The target was a DUF3800 domain-containing protein from Thermococcaceae.

Target sequence: MSLVTVIDASENGKYLVIAIFSVEESRVNMVFQEVRGWIKHSKKLGKRKAKYYQAFEQRFPRIKELAHYSNAFRVKKTSRAKEFPRSFWNALDMLVNSSSLIIVDDKLVRVISRRYPSSTIIAEGKVNKSKKQLLIMALLADNIANYVRLYGDYDLIRKG

Starting minibinder sequence: MSREELEERMEKTEDQMLNIFTEFLTSRNYPFNPKSRKEFRKLKSQLREYQKEFLKEDDDFFED

Folding the sequences together gives this model.
Amino acid sequence: MSLVTVIDASENGKYLVIAIFSVEESRVNMVFQEVRGWIKHSKKLGKRKAKYYQAFEQRFPRIKELAHYSNAFRVKKTSRAKEFPRSFWNALDMLVNSSSLIIVDDKLVRVISRRYPSSTIIAEGKVNKSKKQLLIMALLADNIANYVRLYGDYDLIRKG
Amino acid sequence: MSREELEERMEKTEDQMLNIFTEFLTSRNYPFNPKSRKEFRKLKSQLREYQKEFLKEDDDFFED
């Protein structure tokens, strides 16, 4: 099994919500097809945020069916790695060795690289705009993190 | 090698890996051909070695 795993974080004043989304390589294009044309970066939503996430709620179940893993975790912004939920690290333990590509939010690269020094992790910022399928995966993780941060609906998001 | 040179090599290796992977993803049939798959694994191993060297100099920041 060969997975593409993306990890992204959304923050407010005191905490982060960290999303993990993982899909088999063979299904990445299926996910791309489900999200192309409507997905936007959370920072670009402006006044249409609520309407956008209503559409997200209607569309995400089909995307979740394609996923191998999907979840979100909340931590304090000041948390050290050992204070992250055990369930977060348990999920990464299962996913990292099965992933051919791991893309991580720039702010989490050091924390995750320290825990998995034998793994190859690529910062999201290193994925240039011509790599549309991979950027879409990162946008999806961004949306998951922001959705959970705003609305708290883990049941919609969770798989695995 | 210098830290700047190491970072440059890591960036080049990362871009090469992502180019191969993206080329695979834009094909509707999704097979890595065997040569591309071998090259991707070679680059991944190369990047891992660079990352190990890069992280050795950050040990002071690994309290957790």

Every structure and binding effect described here was predicted by computation, not measured.

## Variant 1: F62E

F62E left predicted binding essentially unchanged. F62, in a loop near the binder's C-terminus, had rested against target R114. Glutamate could in principle pair with that arginine, but it found no lasting partner, so the ring's contact appeared dispensable. The starting sequence remained the working design.

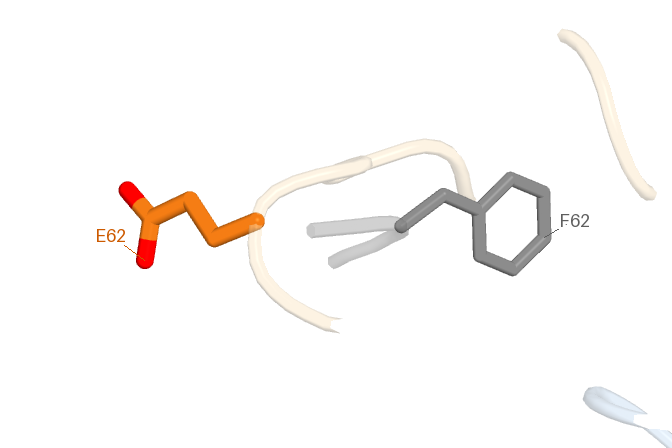
F62E with the old binder overlaid on the new pose and no target residue near enough to draw; close-ups show the old side chain in gray, the new in orange and target residues in blue. The close-ups each come from a single predicted structure, whose polar contacts are dashed; the text goes by what most predictions agree on, which may be fewer bonds.

## Variant 2: F61L

With F61L, predicted binding was about the same. F61, in the binder's second helix, had leaned on target R110, whereas leucine made no consistent contact. This ring also seemed to contribute little, and the mutation was not kept.

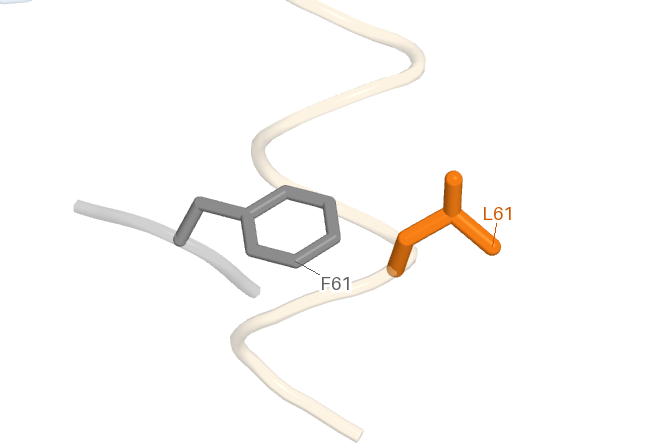
F61L, with the old binder overlaid on the new pose and no target residue close enough to show.

## Variant 3: L18W

L18W was predicted to impair binding severely. In the first helix, L18 had nestled among target L101, I122, V127 and K131, a largely hydrophobic pocket. With tryptophan, the complex could not be modelled reliably. The indole was probably too large for a space that leucine already filled, and L18 stayed.

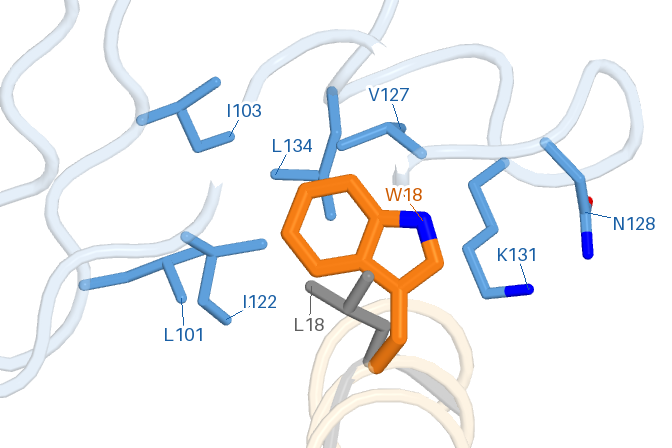
L18W overlaid on the earlier pose, among target L101, I122, V127, K131 and L134.

## Variant 4: Q51L

Predicted binding fell sharply with Q51L. Q51, in the second helix, had formed a hydrogen bond to the backbone of target I121. Leucine has no polar group to do this, which may explain why the variant had no dependable binding arrangement. It was discarded.

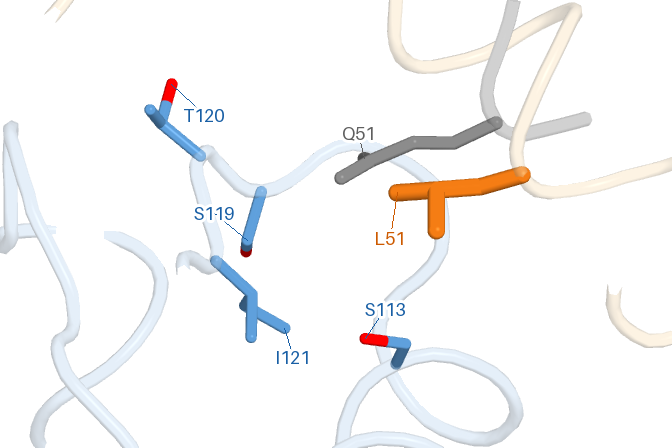
Q51L beside target S113, S119, T120 and I121.

## Variant 5: E14D

E14D greatly reduced predicted binding and was dropped. E14, in the first helix, had only grazed target I121, I122 and K126, yet shortening it left the binder's placement uncertain. Such faint contacts hardly explain the loss. Aspartate does favor helices less than glutamate, and its charge may have been awkwardly placed near the isoleucines.

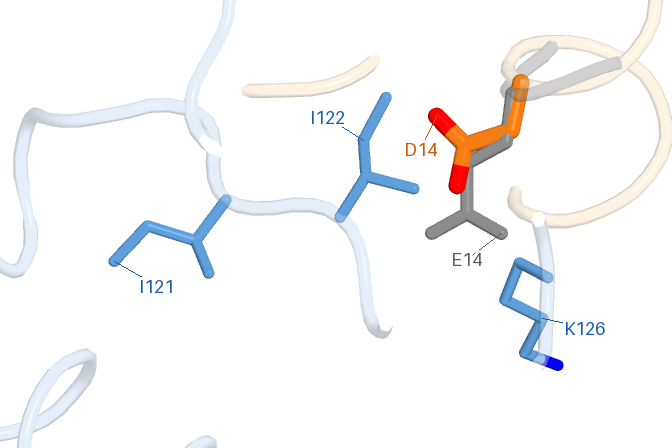
E14D overlaid on the earlier pose, near target I121, I122 and K126.

## Variant 6: E14A

E14A was predicted to improve binding. Alanine gave up the glutamate's marginal contacts and made no stable ones itself. Elsewhere, binder L18 reached target L134 as binder L25 lost it, binder R48 met target S119, and binder R3 came near the like-charged target R110.

Together with E14D, this suggested that a small, uncharged, helix-favoring residue suited this hydrophobic edge better than an acid. The variant became the working design.

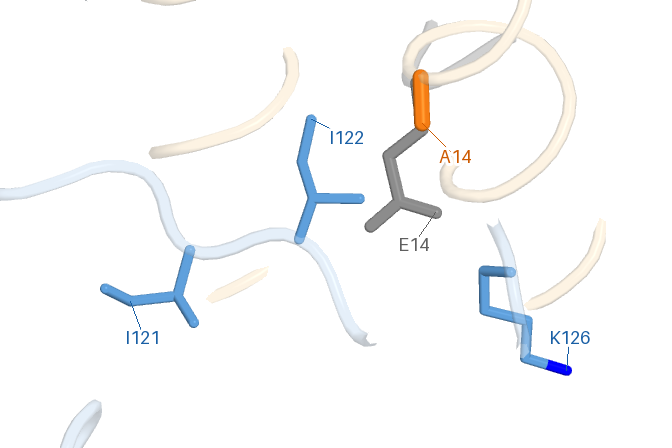
E14A near target I121, I122 and K126.

## Variant 7: L18F

Predicted binding was much reduced by L18F. L18 now lay against target L101, I122, V127, K131 and L134, and phenylalanine in its place yielded no trustworthy model of the complex. Both aromatic replacements had thus fared badly, implying that the pocket required leucine's size and shape as well as hydrophobicity. L18 was retained.

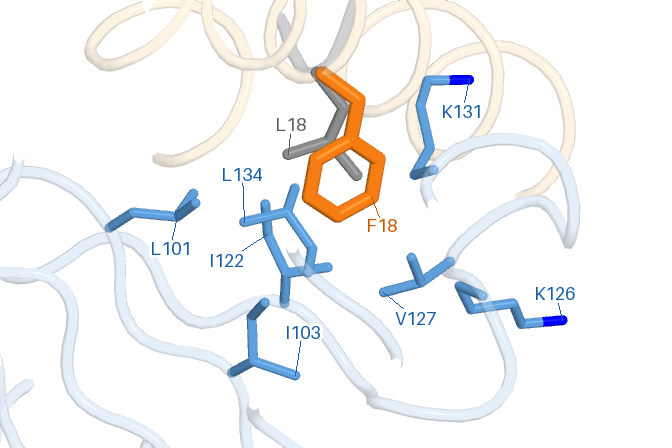
L18F overlaid on the earlier pose, among target L101, I122, V127, K131 and L134.

## Variant 8: R48S

R48S made no appreciable difference to predicted binding. R48, in the second helix, had lain along target S118 and S119, while serine hydrogen-bonded to the S118 backbone. Binder A14, M17 and K52 also gained contacts with target I122, T120 and S118, respectively. This loop apparently accepted either a long or a short polar neighbor, and the working design kept R48.

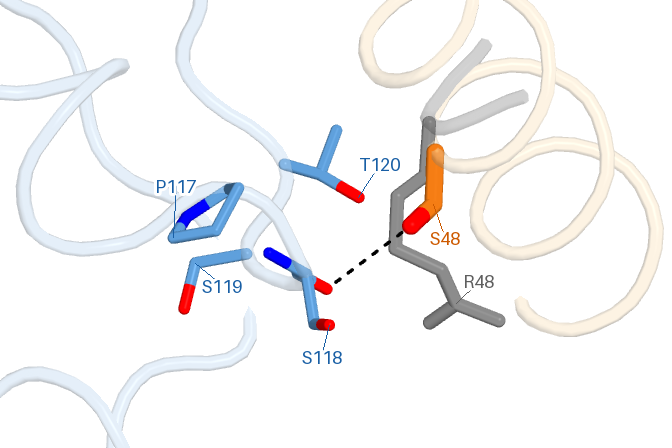
R48S beside target P117, S118, S119 and T120.

## Variant 9: D59S

Predicted binding held roughly level with D59S. D59, late in the second helix, had lacked a regular partner, whereas the backbone of S59 hydrogen-bonded to target R114. Binder F62 also met target V111, but binder K44 lost its bond to the target S99 backbone and binder L55 left target S113. Gains and losses may have cancelled, and the mutation was not adopted.

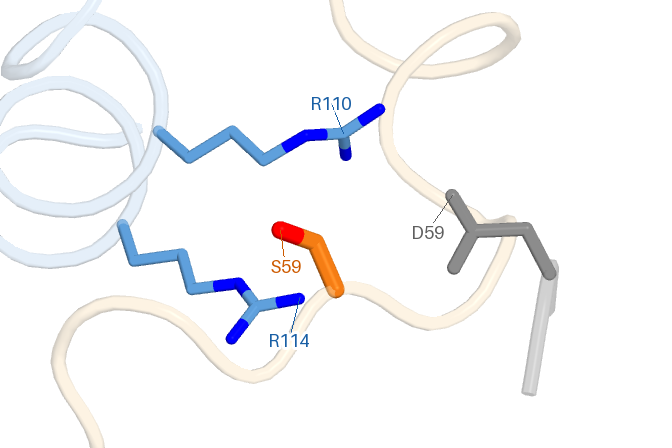
D59S near target R110 and R114, with the old binder overlaid on the new pose.

## Variant 10: L25Y

L25Y was predicted to impair binding heavily. L25, in the first helix, had fitted against target V28 and Q133. With tyrosine, no convincing bound structure emerged, plausibly because its long, rigid ring and hydroxyl could not settle where a compact aliphatic group had sat. The variant was set aside.

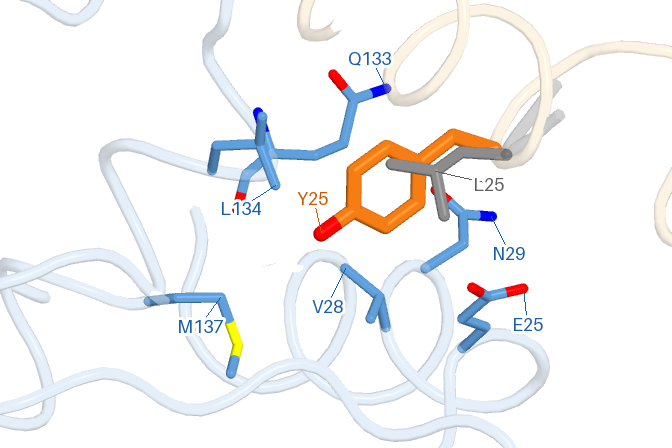
L25Y overlaid on the earlier pose, near target E25, V28, N29, Q133 and L134.

## Variant 11: Q51P

Q51P caused a large drop in predicted binding and left the docking uncertain. Like leucine, proline could not reproduce the glutamine's hydrogen bond to the target I121 backbone, and it may also have distorted the second helix. The loss shared by both replacements pointed to that bond as an anchor, and Q51 stayed.

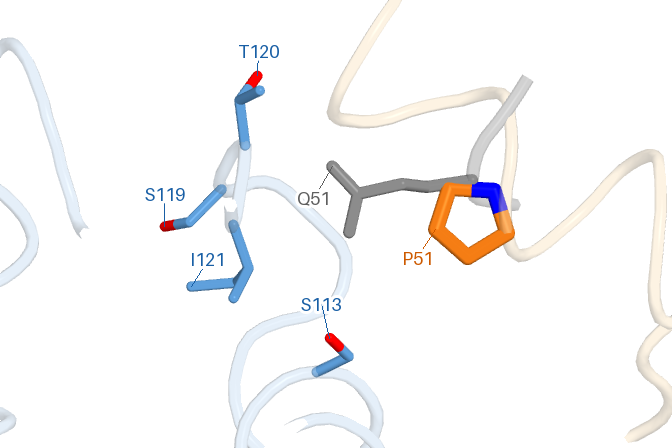
Q51P overlaid on the earlier pose, beside target S113, S119, T120 and I121.

## Variant 12: T22P

With T22P, predicted binding was drastically reduced. T22 had contacted target K131 and L134 from the first helix, and the proline variant could not be placed on the target with any certainty. Proline lacks the backbone NH that a helix needs, so it likely disturbed the segment carrying binder L18, F21 and L25. It was not carried forward.

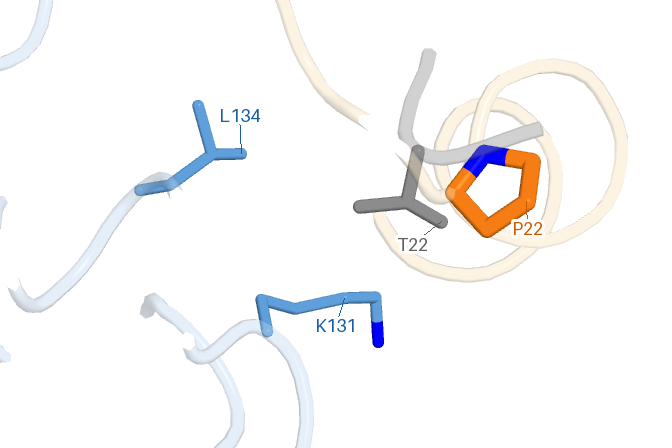
T22P overlaid on the earlier pose, beside target K131 and L134.

## Variant 13: R3G

R3G was predicted to impair binding, and R3 was kept. This arginine, at the start of the first helix, had been close to target R110, and glycine removed that potential repulsion without forming a contact. Binder F54 gained contact with R110, while binder Y30 parted from target S26. These shifts did not clearly explain the result, though glycine may have loosened the helix.

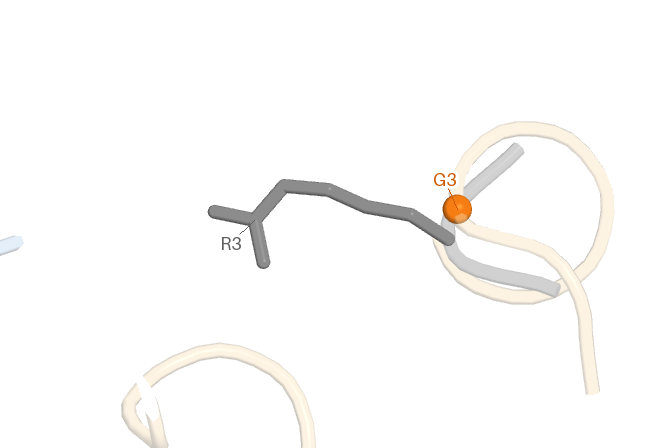
R3G, with the old binder overlaid on the new pose and no target residue within drawing range.

## Variant 14: L55M

L55M had little effect on predicted binding. L55, in the second helix, had touched target S113, whereas methionine lay against R110 and R114 of the same target helix. One modest contact surface seemed to have been traded for another, and the working design stood.

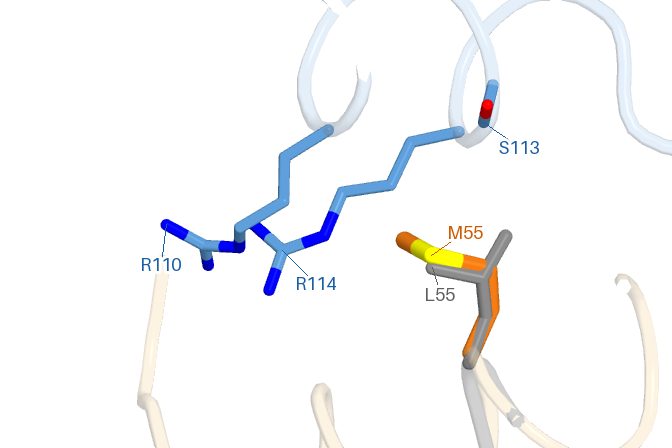
L55M beside target R110, S113 and R114.

## Variant 15: T22M

Predicted binding was improved by T22M. Methionine preserved the threonine's contacts with target K131 and L134 and extended to Q133. The backbone of binder L25 gained a hydrogen bond to target N29, although binder K44 lost its bond to the target S99 backbone.

A longer, flexible, nonpolar side chain probably covered this surface more fully, and methionine, unlike proline, sits comfortably in a helix. This variant, carrying E14A+T22M, became the working design.

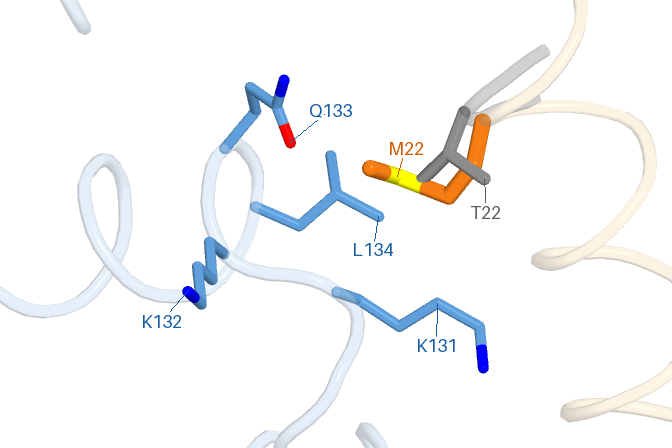
T22M beside target K131, K132, Q133 and L134.

## Variant 16: F40Q

F40Q reduced predicted binding by a wide margin. F40, in the second helix, had merely brushed target S100, yet the glutamine variant gave no credible complex. That contact alone could not account for the effect. The ring may have helped hold the binder's helices together, and it was retained.

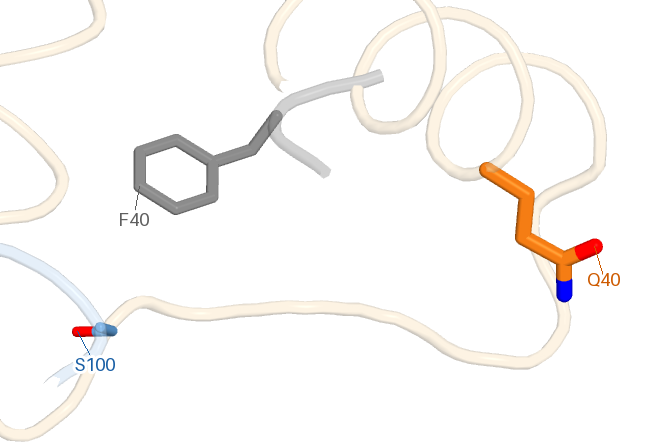
F40Q overlaid on the earlier pose, near target S100.

## Variant 17: T26N+D58E

T26N+D58E was predicted to improve binding. In the first helix, T26 had scarcely reached target Q133, while asparagine hydrogen-bonded to it. In the second, E58 maintained the close contact and salt bridge that D58 had made with target R110. Binder F24 and F40 settled against target E25 and S100, respectively, and binder K44 regained its bond to the target S99 backbone, while binder M22 lost touch with Q133.

The new amide pairing and glutamate's greater reach and helix preference were all plausible contributors. Neither mutation was tried alone, so neither could be credited separately. Both were kept.

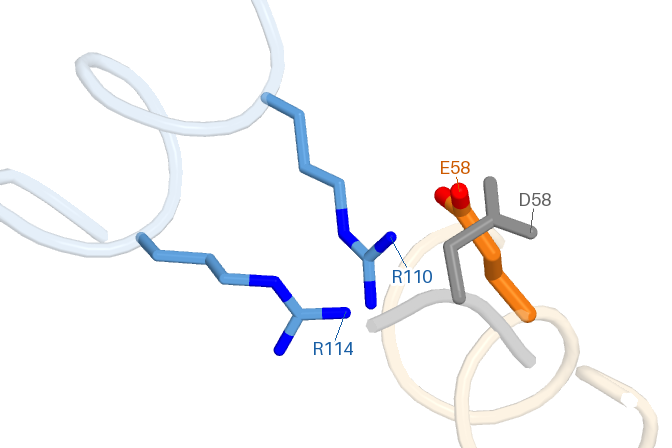
D58E beside target R110 and R114.

## The final design

The best design overall carried E14A+T22M+T26N+D58E. Its predicted binding was greatly improved over the start, and its interface was modelled with confidence.

Final sequence: MSREELEERMEKTADQMLNIFMEFLNSRNYPFNPKSRKEFRKLKSQLREYQKEFLKEEDDFFED

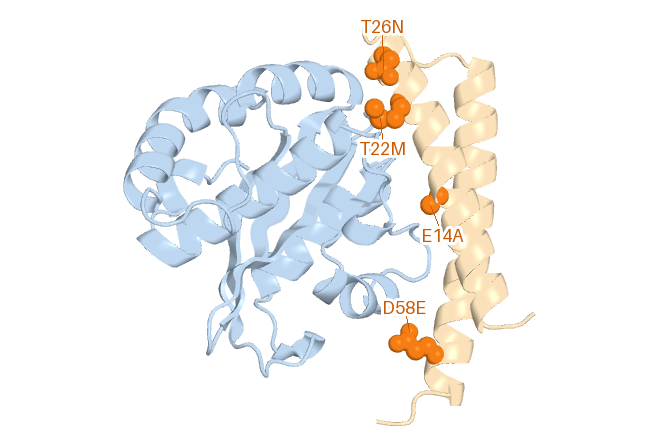
The whole final complex, with the target in pale blue, the binder in pale orange and side chains that differ from the start as orange spheres.

## What the predictions favored

On the binder's first helix, the predictions favored a closely fitted hydrophobic face. This meant leucine at 18 for the pocket of target L101, I122 and V127, leucine at 25 against target V28, and methionine at 22 over target K131 and L134. Alanine was preferred at 14. Binder F21 also lay against target V4, L101 and L134, while binder D15 and N19 engaged target K131, though these positions were never varied.

On the second helix, the predictions favored phenylalanine at 40 and a glutamine at 51 able to bond to the target I121 backbone. Binder K44, also untested, bonded to the backbone of target S99 and S100. Asparagine at 26, facing target Q133, and glutamate at 58, facing target R110, were favored as a pair. Binder positions 48, 55, 59, 61 and 62 tolerated the replacements tried.

The changes to avoid, according to the predictions, were aromatic rings at binder positions 18 and 25, proline at 22, leucine or proline at 51, aspartate at 14, glutamine at 40 and glycine at 3.